The target is the probable glycine cleavage system H protein: MGEVPDDLRYTAEHEWVREEGEEVTIGITDFAQNALTEVVWVELPEIGSNVEEMEAFASVESVKSVSEIYAPVAGSVSNINQSLEESPEKINEDPYGSGWICKITVHGGLNPDILLDAASYSALIED

The starting binder is a nanobody, numbered sequentially along its chain: QVQLVETGGGLVQTGGSLRLSCKASGRTSRILAMGWFRQAPGKERDFVAKIYMVVNYTTYADSVKGRFTISRDNASNMVYLLMNNLKPEDTAVYYCAAKDVRAIGRVSENDMDYWGQGTQVTVSS

The predicted pose of the binder on its target:
């Protein structure tokens, strides 16, 4: 079913979240990149923009389909992975590492109602 | 793979209440979210409410907030829509829909993969 690191949190829409103080790093899971197949384009958000929890704010396009990326937290975009403009396949090759998409400075903390631990996310995608 | 059957539609007076039910069967472990949509005559299908099956997150169309409540019973694979304070403009065919966890990307117009046959709700003046 794909790798699910134990130290991350996950949304039901297949985003992963790495918490680093008041900032989070966001990408899509190994499960999601496998399902999308070859990623050819990423629509990155603008640094400084505000996002609301579960708002579509970025997208990933593969040879097969387009998938929106939903904000796992309310906050402001503090950084983006500009290397994805030239090398979007990093999402396929290393979704939890070099395939990171953006960082968000969190406003108001994390909402446990929408975030899953690795075990719960693994159970969701099992089959 | 997944079948959805709606029940509970009918005729009700303005201000009344009605509860729709949706039973999911088949590969129900694949259901990420379920929701309700409605289609009035001559109009496009509109979103009403959505609930995720594994997290506590619900969303509602602005036109129904405060009046409609979506809920679920995972043990029975049921999703419900409690509709209070009904208005004539709520008259529509109501559809249950479900999103498959493996359907990543936009493969359907309303971000849903399985659809029921619909149940008529008619709100009289």
């Amino acid at each position: 079913m794909g790798e699910v690191p134990d130290d991350l949190r996950y949304t039901a829409e297949h985003e992963w979240v790495r918490e680093e103080g008041e900032e989070v790093t966001i990408g899509i899971t190994d499960f999601a990149q496998n399902a999308l197949t070859e990623v050819v384009w990423v629509e990155l958000p603008e640094i400084g923009s505000n996002v609301e929890e579960m708002e579509a704010f970025a997208s990933v396009e593969s040879v097969k389909s387009v998938s929106e990326i939903y904000a796992p937290v309310a906050g402001s975009v503090s950084n983006i992975n500009q290397s994805l403009e030239e090398s979007p396949e990093k999402i396929n090759e290393d979704p939890y590492g070099s395939g990171w998409i953006c960082k968000i400075t969190v406003h108001g903390g994390l909402n446990p109602d929408i975030l899953l631990d690795a075990a719960s996310y693994s159970a969701l995608i099992e089959d | 793979q997944v079948q959805l059957v709606e029940t509970g539609g009918g005729l009700v007076q303005t201000g009344g209440s009605l509860r729709l039910s949706c039973k999911a069967s088949g590969r129900t472990s694949r259901i990420l979210a379920m929701g309700w949509f409605r289609q009035a005559p001559g109009k496009e299908r509109d979103f009403v409410a959505k609930i995720y099956m594994v997290v506590n997150y619900t969303t509602y169309a602005d036109s129904v907030k405060g009046r409609f409540t979506i809920s679920r019973d995972n043990a029975s694979n049921m999703v419900y829509l409690l509709m209070n304070n009904l208005k004539p403009e709520d008259t529509a065919v109501y559809y249950c829909a479900a999103k498959d966890v493996r359907a990543i990307g936009r493969v359907s117009e309303n971000d849903m993969d399985y659809w029921g046959q619909g149940t008529q709700v008619t709100v009289s003046s």

All structures and binding outcomes here are computed predictions, not laboratory measurements.

## Step 1

Problem: Is the V55→I/N56→R variant predicted to bind less or more avidly than the starting nanobody?

Solution: More avidly, and it becomes the current lead. In CDR2, I55 keeps valine's contacts with target I114 and L116 and also reaches A12. R56 retains asparagine's backbone hydrogen bond with target D113. Fuller hydrophobic packing or a positive charge beside an aspartate could help, but the two contributions cannot be separated.

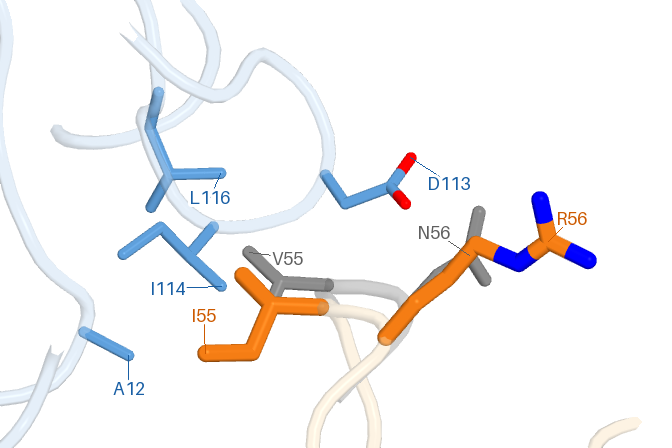
V55→I/N56→R beside target A12, D113, I114 and L116, with old side chains gray, new ones orange and target residues blue. In every panel, a dashed line is a polar contact in that particular model; the discussion ignores those that don't recur across predictions.

## Step 2

Problem: With Y57→I, would you expect a stronger or weaker binder?

Solution: Much weaker, by prediction. Y57 in CDR2 rests against target M54 and I114, and with isoleucine the nanobody has no reliable modelled placement. Hydrophobicity alone seems insufficient here without the ring's reach and broad face.

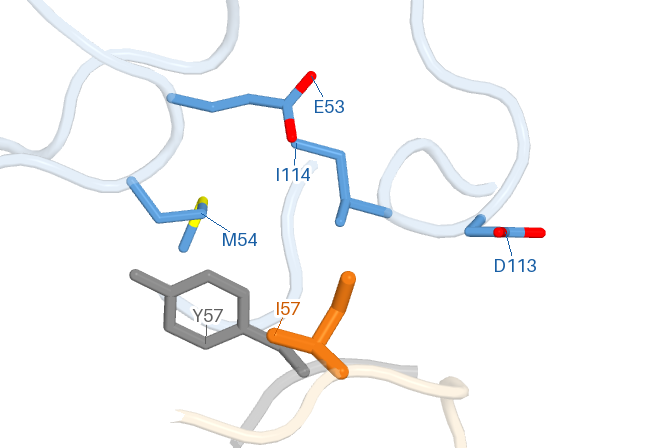
Y57→I with target E53, M54, D113 and I114.

## Step 3

Problem: Would L32→F tighten or loosen the predicted grip on the target?

Solution: Loosen it. L32 in CDR1 lies against target A12 and L124, whereas phenylalanine meets A12 and E13. A bulky nonpolar ring may be a poor neighbour for that glutamate, and contacts gained in CDR3 do not compensate.

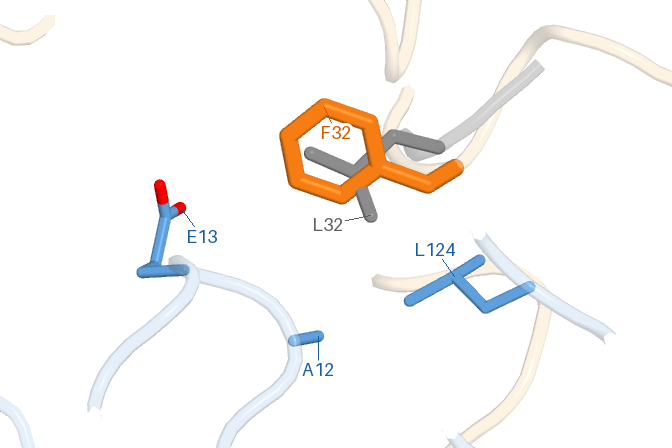
L32→F with target A12, E13 and L124.

## Step 4

Problem: Should the Y52→V variant bind less or more avidly than the current lead?

Solution: Far less avidly, the prediction says. Y52 in CDR2 contacts target A12, E13 and M54 and hydrogen-bonds to E13. The variant finds no dependable binding position, probably because valine has neither the length to span this patch nor a hydroxyl.

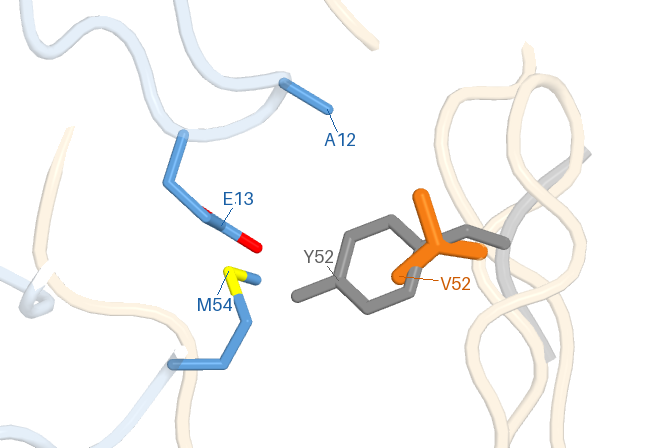
Y52→V laid onto the earlier design's pose, with target A12, E13 and M54.

## Step 5

Problem: Does R27→N make a stronger or weaker predicted binder?

Solution: Neither; it is comparable, and the current lead keeps R27. This CDR1 arginine forms a salt bridge with target D127, while asparagine makes no lasting contact. The bridge appears dispensable, as salt bridges exposed to water often are.

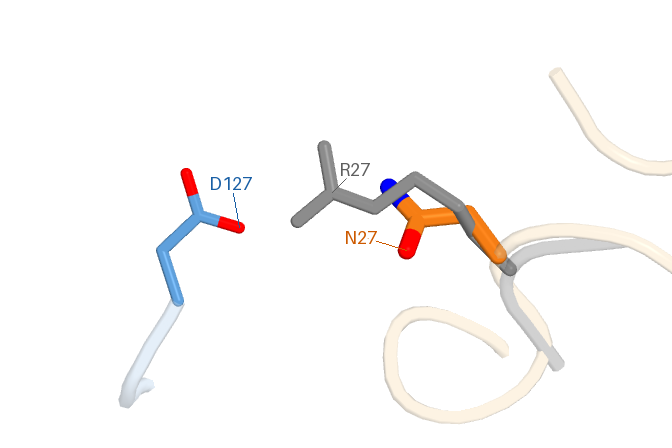
R27→N with target D127.

## Step 6

Problem: Would I55→P tighten or loosen the modelled hold?

Solution: Loosen it greatly. I55 fits against target A12, I114 and L116, and with proline no convincing complex emerges. Proline offers less reach, lacks an amide hydrogen and restricts the backbone, so it may spoil both the packing and the shape of CDR2.

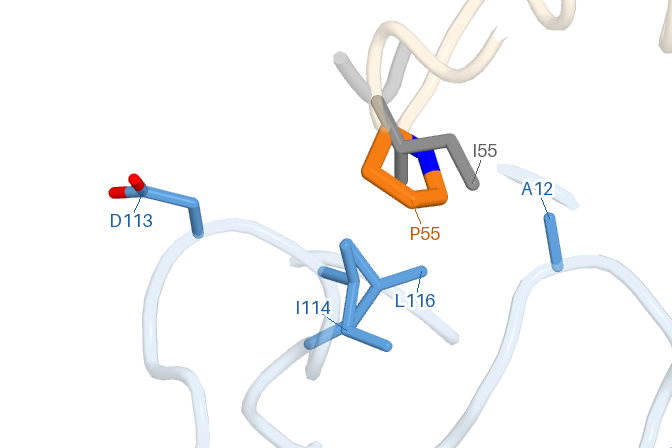
I55→P with target A12, D113, I114 and L116.

## Step 7

Problem: Is the R106→T variant expected to bind less or more avidly?

Solution: About equally avidly, so R106 stays. In the current lead, this CDR3 arginine only grazes target V66, S67 and E68. Threonine forms a backbone-to-backbone hydrogen bond with V66, which needs no particular side chain, suggesting that arginine is optional here.

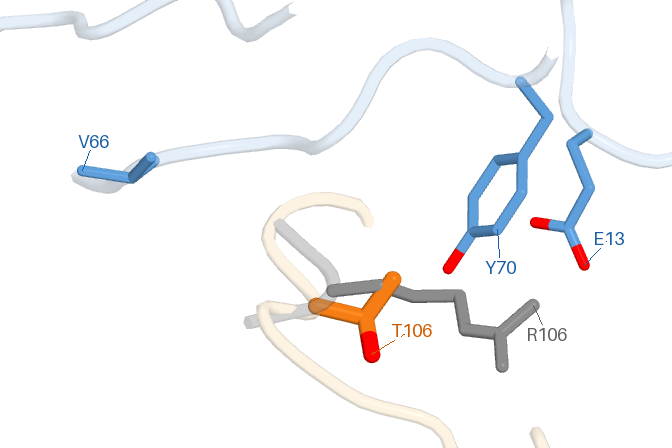
R106→T with target E13, V66 and Y70.

## Step 8

Problem: If R102→N were made, would you predict a stronger or weaker binder?

Solution: Weaker. R102 in CDR3 leans on target F31, hydrogen-bonds to the I125 backbone and forms a salt bridge with D127. Asparagine merely brushes F31, and binder V54 loses contact with target L124. Arginine's length and charge likely suit the target's acidic C-terminal end.

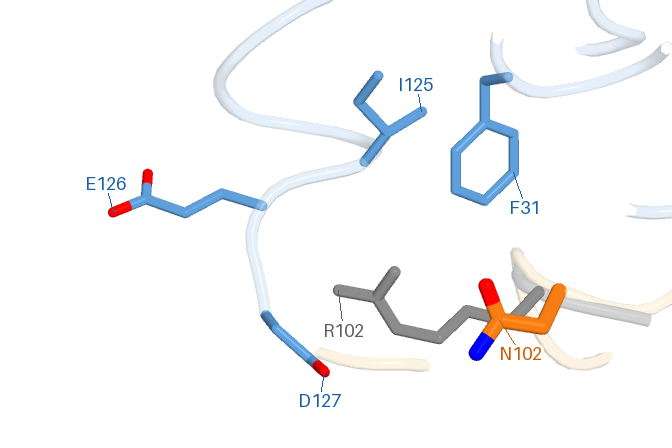
R102→N with target F31, I125, E126 and D127.

## Step 9

Problem: Would A33→Y tighten or loosen the computed grip?

Solution: Tighten it, and Y33 joins the current lead. Alanine at this CDR1 position has no persistent target contact, and tyrosine only skims target E13. So faint a contact does not explain the gain.

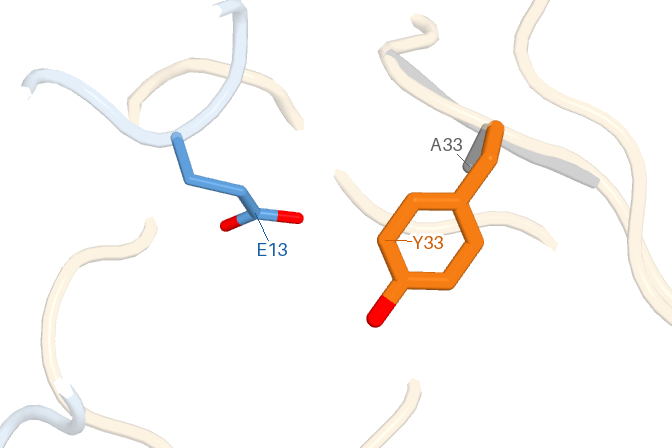
A33→Y with target E13.

## Step 10

Problem: Is S29→I/R30→K predicted to make binding less or more avid?

Solution: Less avid. Both original CDR1 residues lightly touch target D127. Afterwards, I29 has no stable target partner and K30 hydrogen-bonds to the backbone of target A123. Binder R102 also trades its bond to target I125 for a salt bridge with D127. These mixed changes do not pin the loss on either mutation.

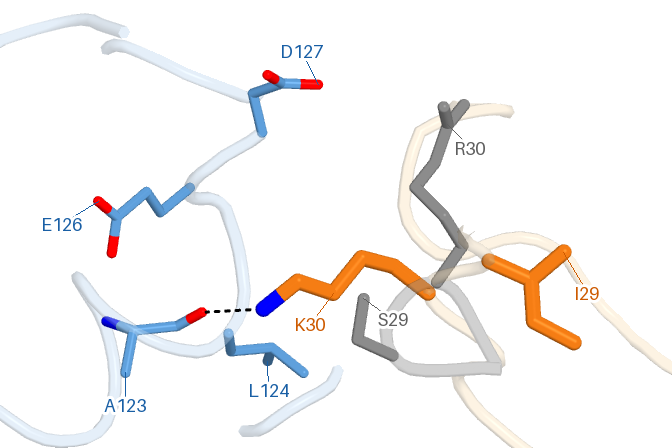
S29→I/R30→K with target A123, L124, E126 and D127.

## Step 11

Problem: Would you expect R102→T to give a stronger or weaker binder?

Solution: Weaker, as modelled. Threonine still meets target F31 but gives up arginine's contact with D127 and its hydrogen bonds to the I125 and E126 backbone. Together with step 8, this suggests that position 102 needs to reach the target's tail.

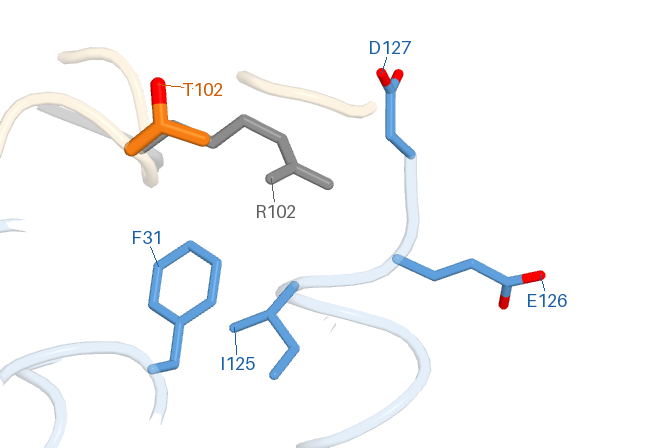
R102→T with target F31, I125, E126 and D127.

## Step 12

Problem: Does V101→P/G105→L tighten or loosen the predicted hold?

Solution: It loosens it. In CDR3, P101 preserves valine's backbone hydrogen bond to target H14 and its contact with L124. L105 settles against target S65, where glycine only skirts S65, V66 and S67. The contacts leave the loss unexplained, though adding proline or removing glycine could strain the loop.

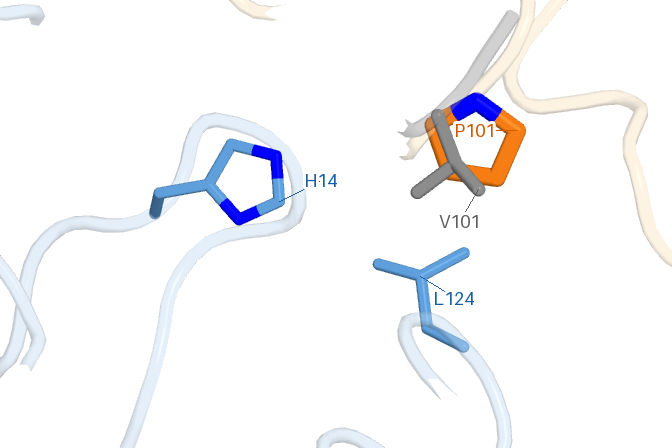
V101→P with target H14 and L124.

## Step 13

Problem: Should the I55→F/R106→L variant bind less or more avidly than the current lead?

Solution: Far less avidly, by prediction. F55 keeps target I114 but loses A12 and L116, while binder Y52 parts from target M54 and binder R56 from target D113. L106 retains the backbone bond with target V66 but drops the E13 salt bridge and Y70 contact that arginine makes in the current lead. Since position 106 tolerates threonine, an oversized ring displacing CDR2 is the likelier cause, though neither mutation is tested alone.

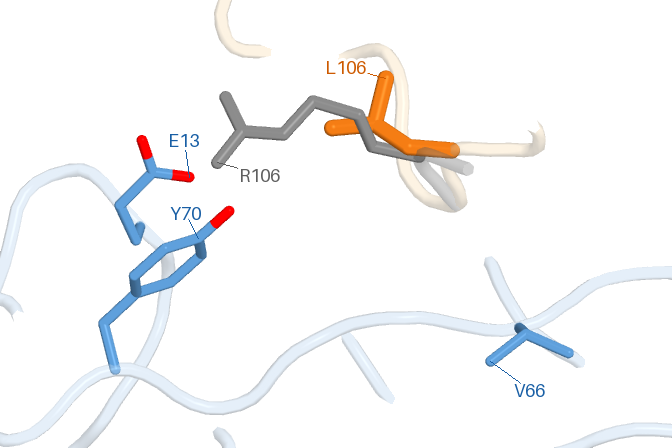
R106→L with target E13, V66 and Y70.

## Step 14

Problem: With V101→Q/I104→T, is the modelled binder stronger or weaker?

Solution: Much weaker. In CDR3, V101 meets target L124, and I104 nestles among target H14, F31, A35 and L36. The variant cannot be placed on the target with confidence. Polar groups probably shed water for little return on these largely hydrophobic surfaces, but each mutation's share is unknown.

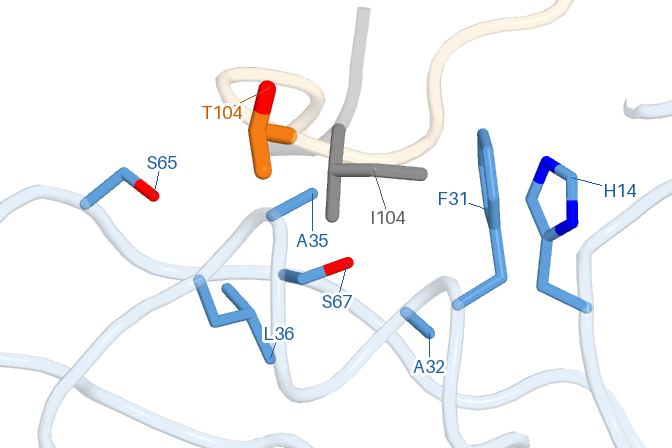
I104→T with target residues including H14, F31, A35 and L36.

## Step 15

Problem: Would V101→Y tighten or loosen the predicted grip?

Solution: Loosen it greatly. Y101 keeps the backbone bond to target H14 and the L124 contact, and adds F31 and I125. However, binder R102 loses its hydrogen bond to target I125. The ring may crowd its neighbour, so touching more of the target need not mean fitting better.

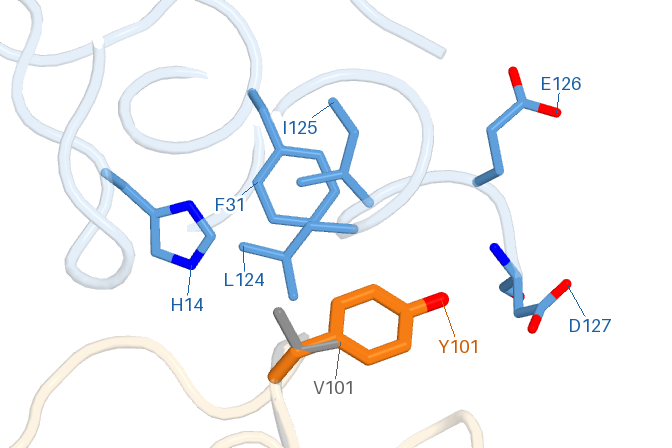
V101→Y with target residues including H14, F31, L124 and I125.

## Step 16

Problem: Is the Y33→R/I55→D variant expected to bind less or more avidly?

Solution: Far less avidly, with no trustworthy modelled arrangement. Y33 has only glancing contact with target E13, whereas I55 covers target A12, I114 and L116. A carboxylate on that nonpolar patch, near target D113, is plausibly costly, although replacing the helpful Y33 may also contribute.

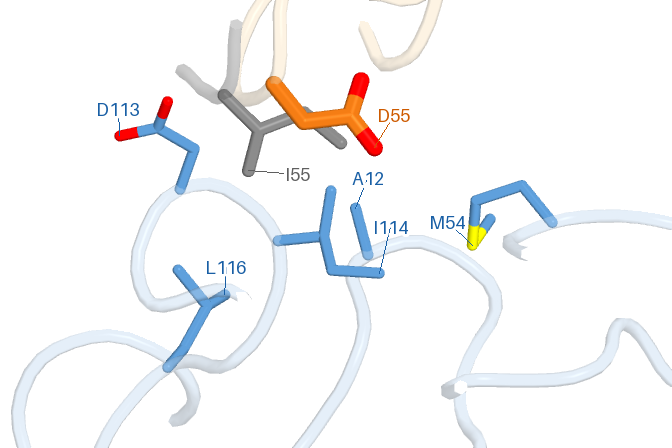
I55→D with target A12, M54, D113, I114 and L116.

## Step 17

Problem: If L32→N were made, would you predict a stronger or weaker binder?

Solution: Stronger, and N32 is carried forward. Leucine's nonpolar contacts with target A12 and L124 give way to a hydrogen bond to the A12 backbone. Phenylalanine also loses L124 but fares worse, so the benefit probably comes from a compact polar group pairing with the backbone.

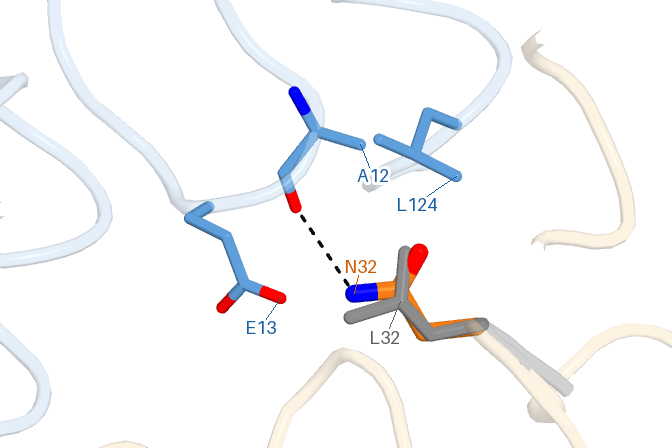
L32→N with target A12, E13 and L124.

## What the predictions favor

The best design carries L32→N/A33→Y/V55→I/N56→R. It is predicted to bind far better than the starting nanobody, through a confidently modelled interface.

Its sequence is: QVQLVETGGGLVQTGGSLRLSCKASGRTSRINYMGWFRQAPGKERDFVAKIYMVIRYTTYADSVKGRFTISRDNASNMVYLLMNNLKPEDTAVYYCAAKDVRAIGRVSENDMDYWGQGTQVTVSS

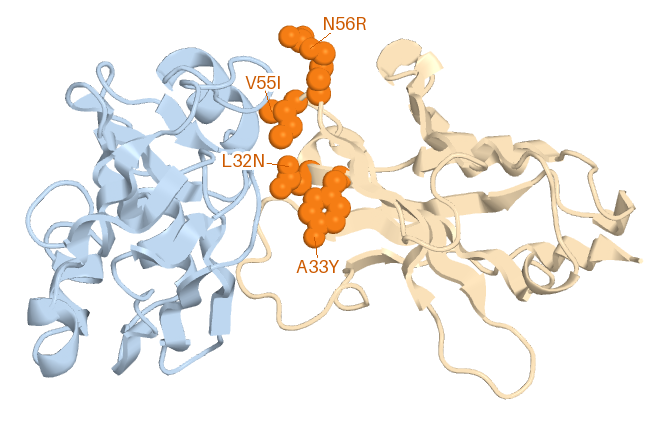
The final complex, with the target pale blue, the binder pale orange and side chains that differ from the start as orange spheres.

In CDR2, the predictions favor tyrosines at 52 and 57, the first against target A12, E13 and M54 and the second against M54 and I114. They also favor a branched aliphatic residue at 55, against target A12, I114 and L116, alongside an arginine at 56 that forms a salt bridge with target D113 in the final model.

In CDR3, they favor modestly sized hydrophobic residues: valine at 101 by target H14 and L124, and isoleucine at 104 by H14, A35 and L36, although 104 is never changed alone. Position 102 does best with a long, positive arginine reaching the target's acidic tail.

In CDR1, they favor a small hydrogen-bonding residue at 32 and, for unclear reasons, tyrosine at 33. The retained R30 pairs with target D127. Binder positions 27 and 106 appear more forgiving.

The predictions argue against small aliphatic replacements at 52 or 57, short side chains at 102, aromatic rings at 32 or 101, and proline at 55. Less certainly, since the evidence comes from paired mutations, they also discourage bulk or negative charge at 55, polar residues at 101 and 104, and stiffening of CDR3.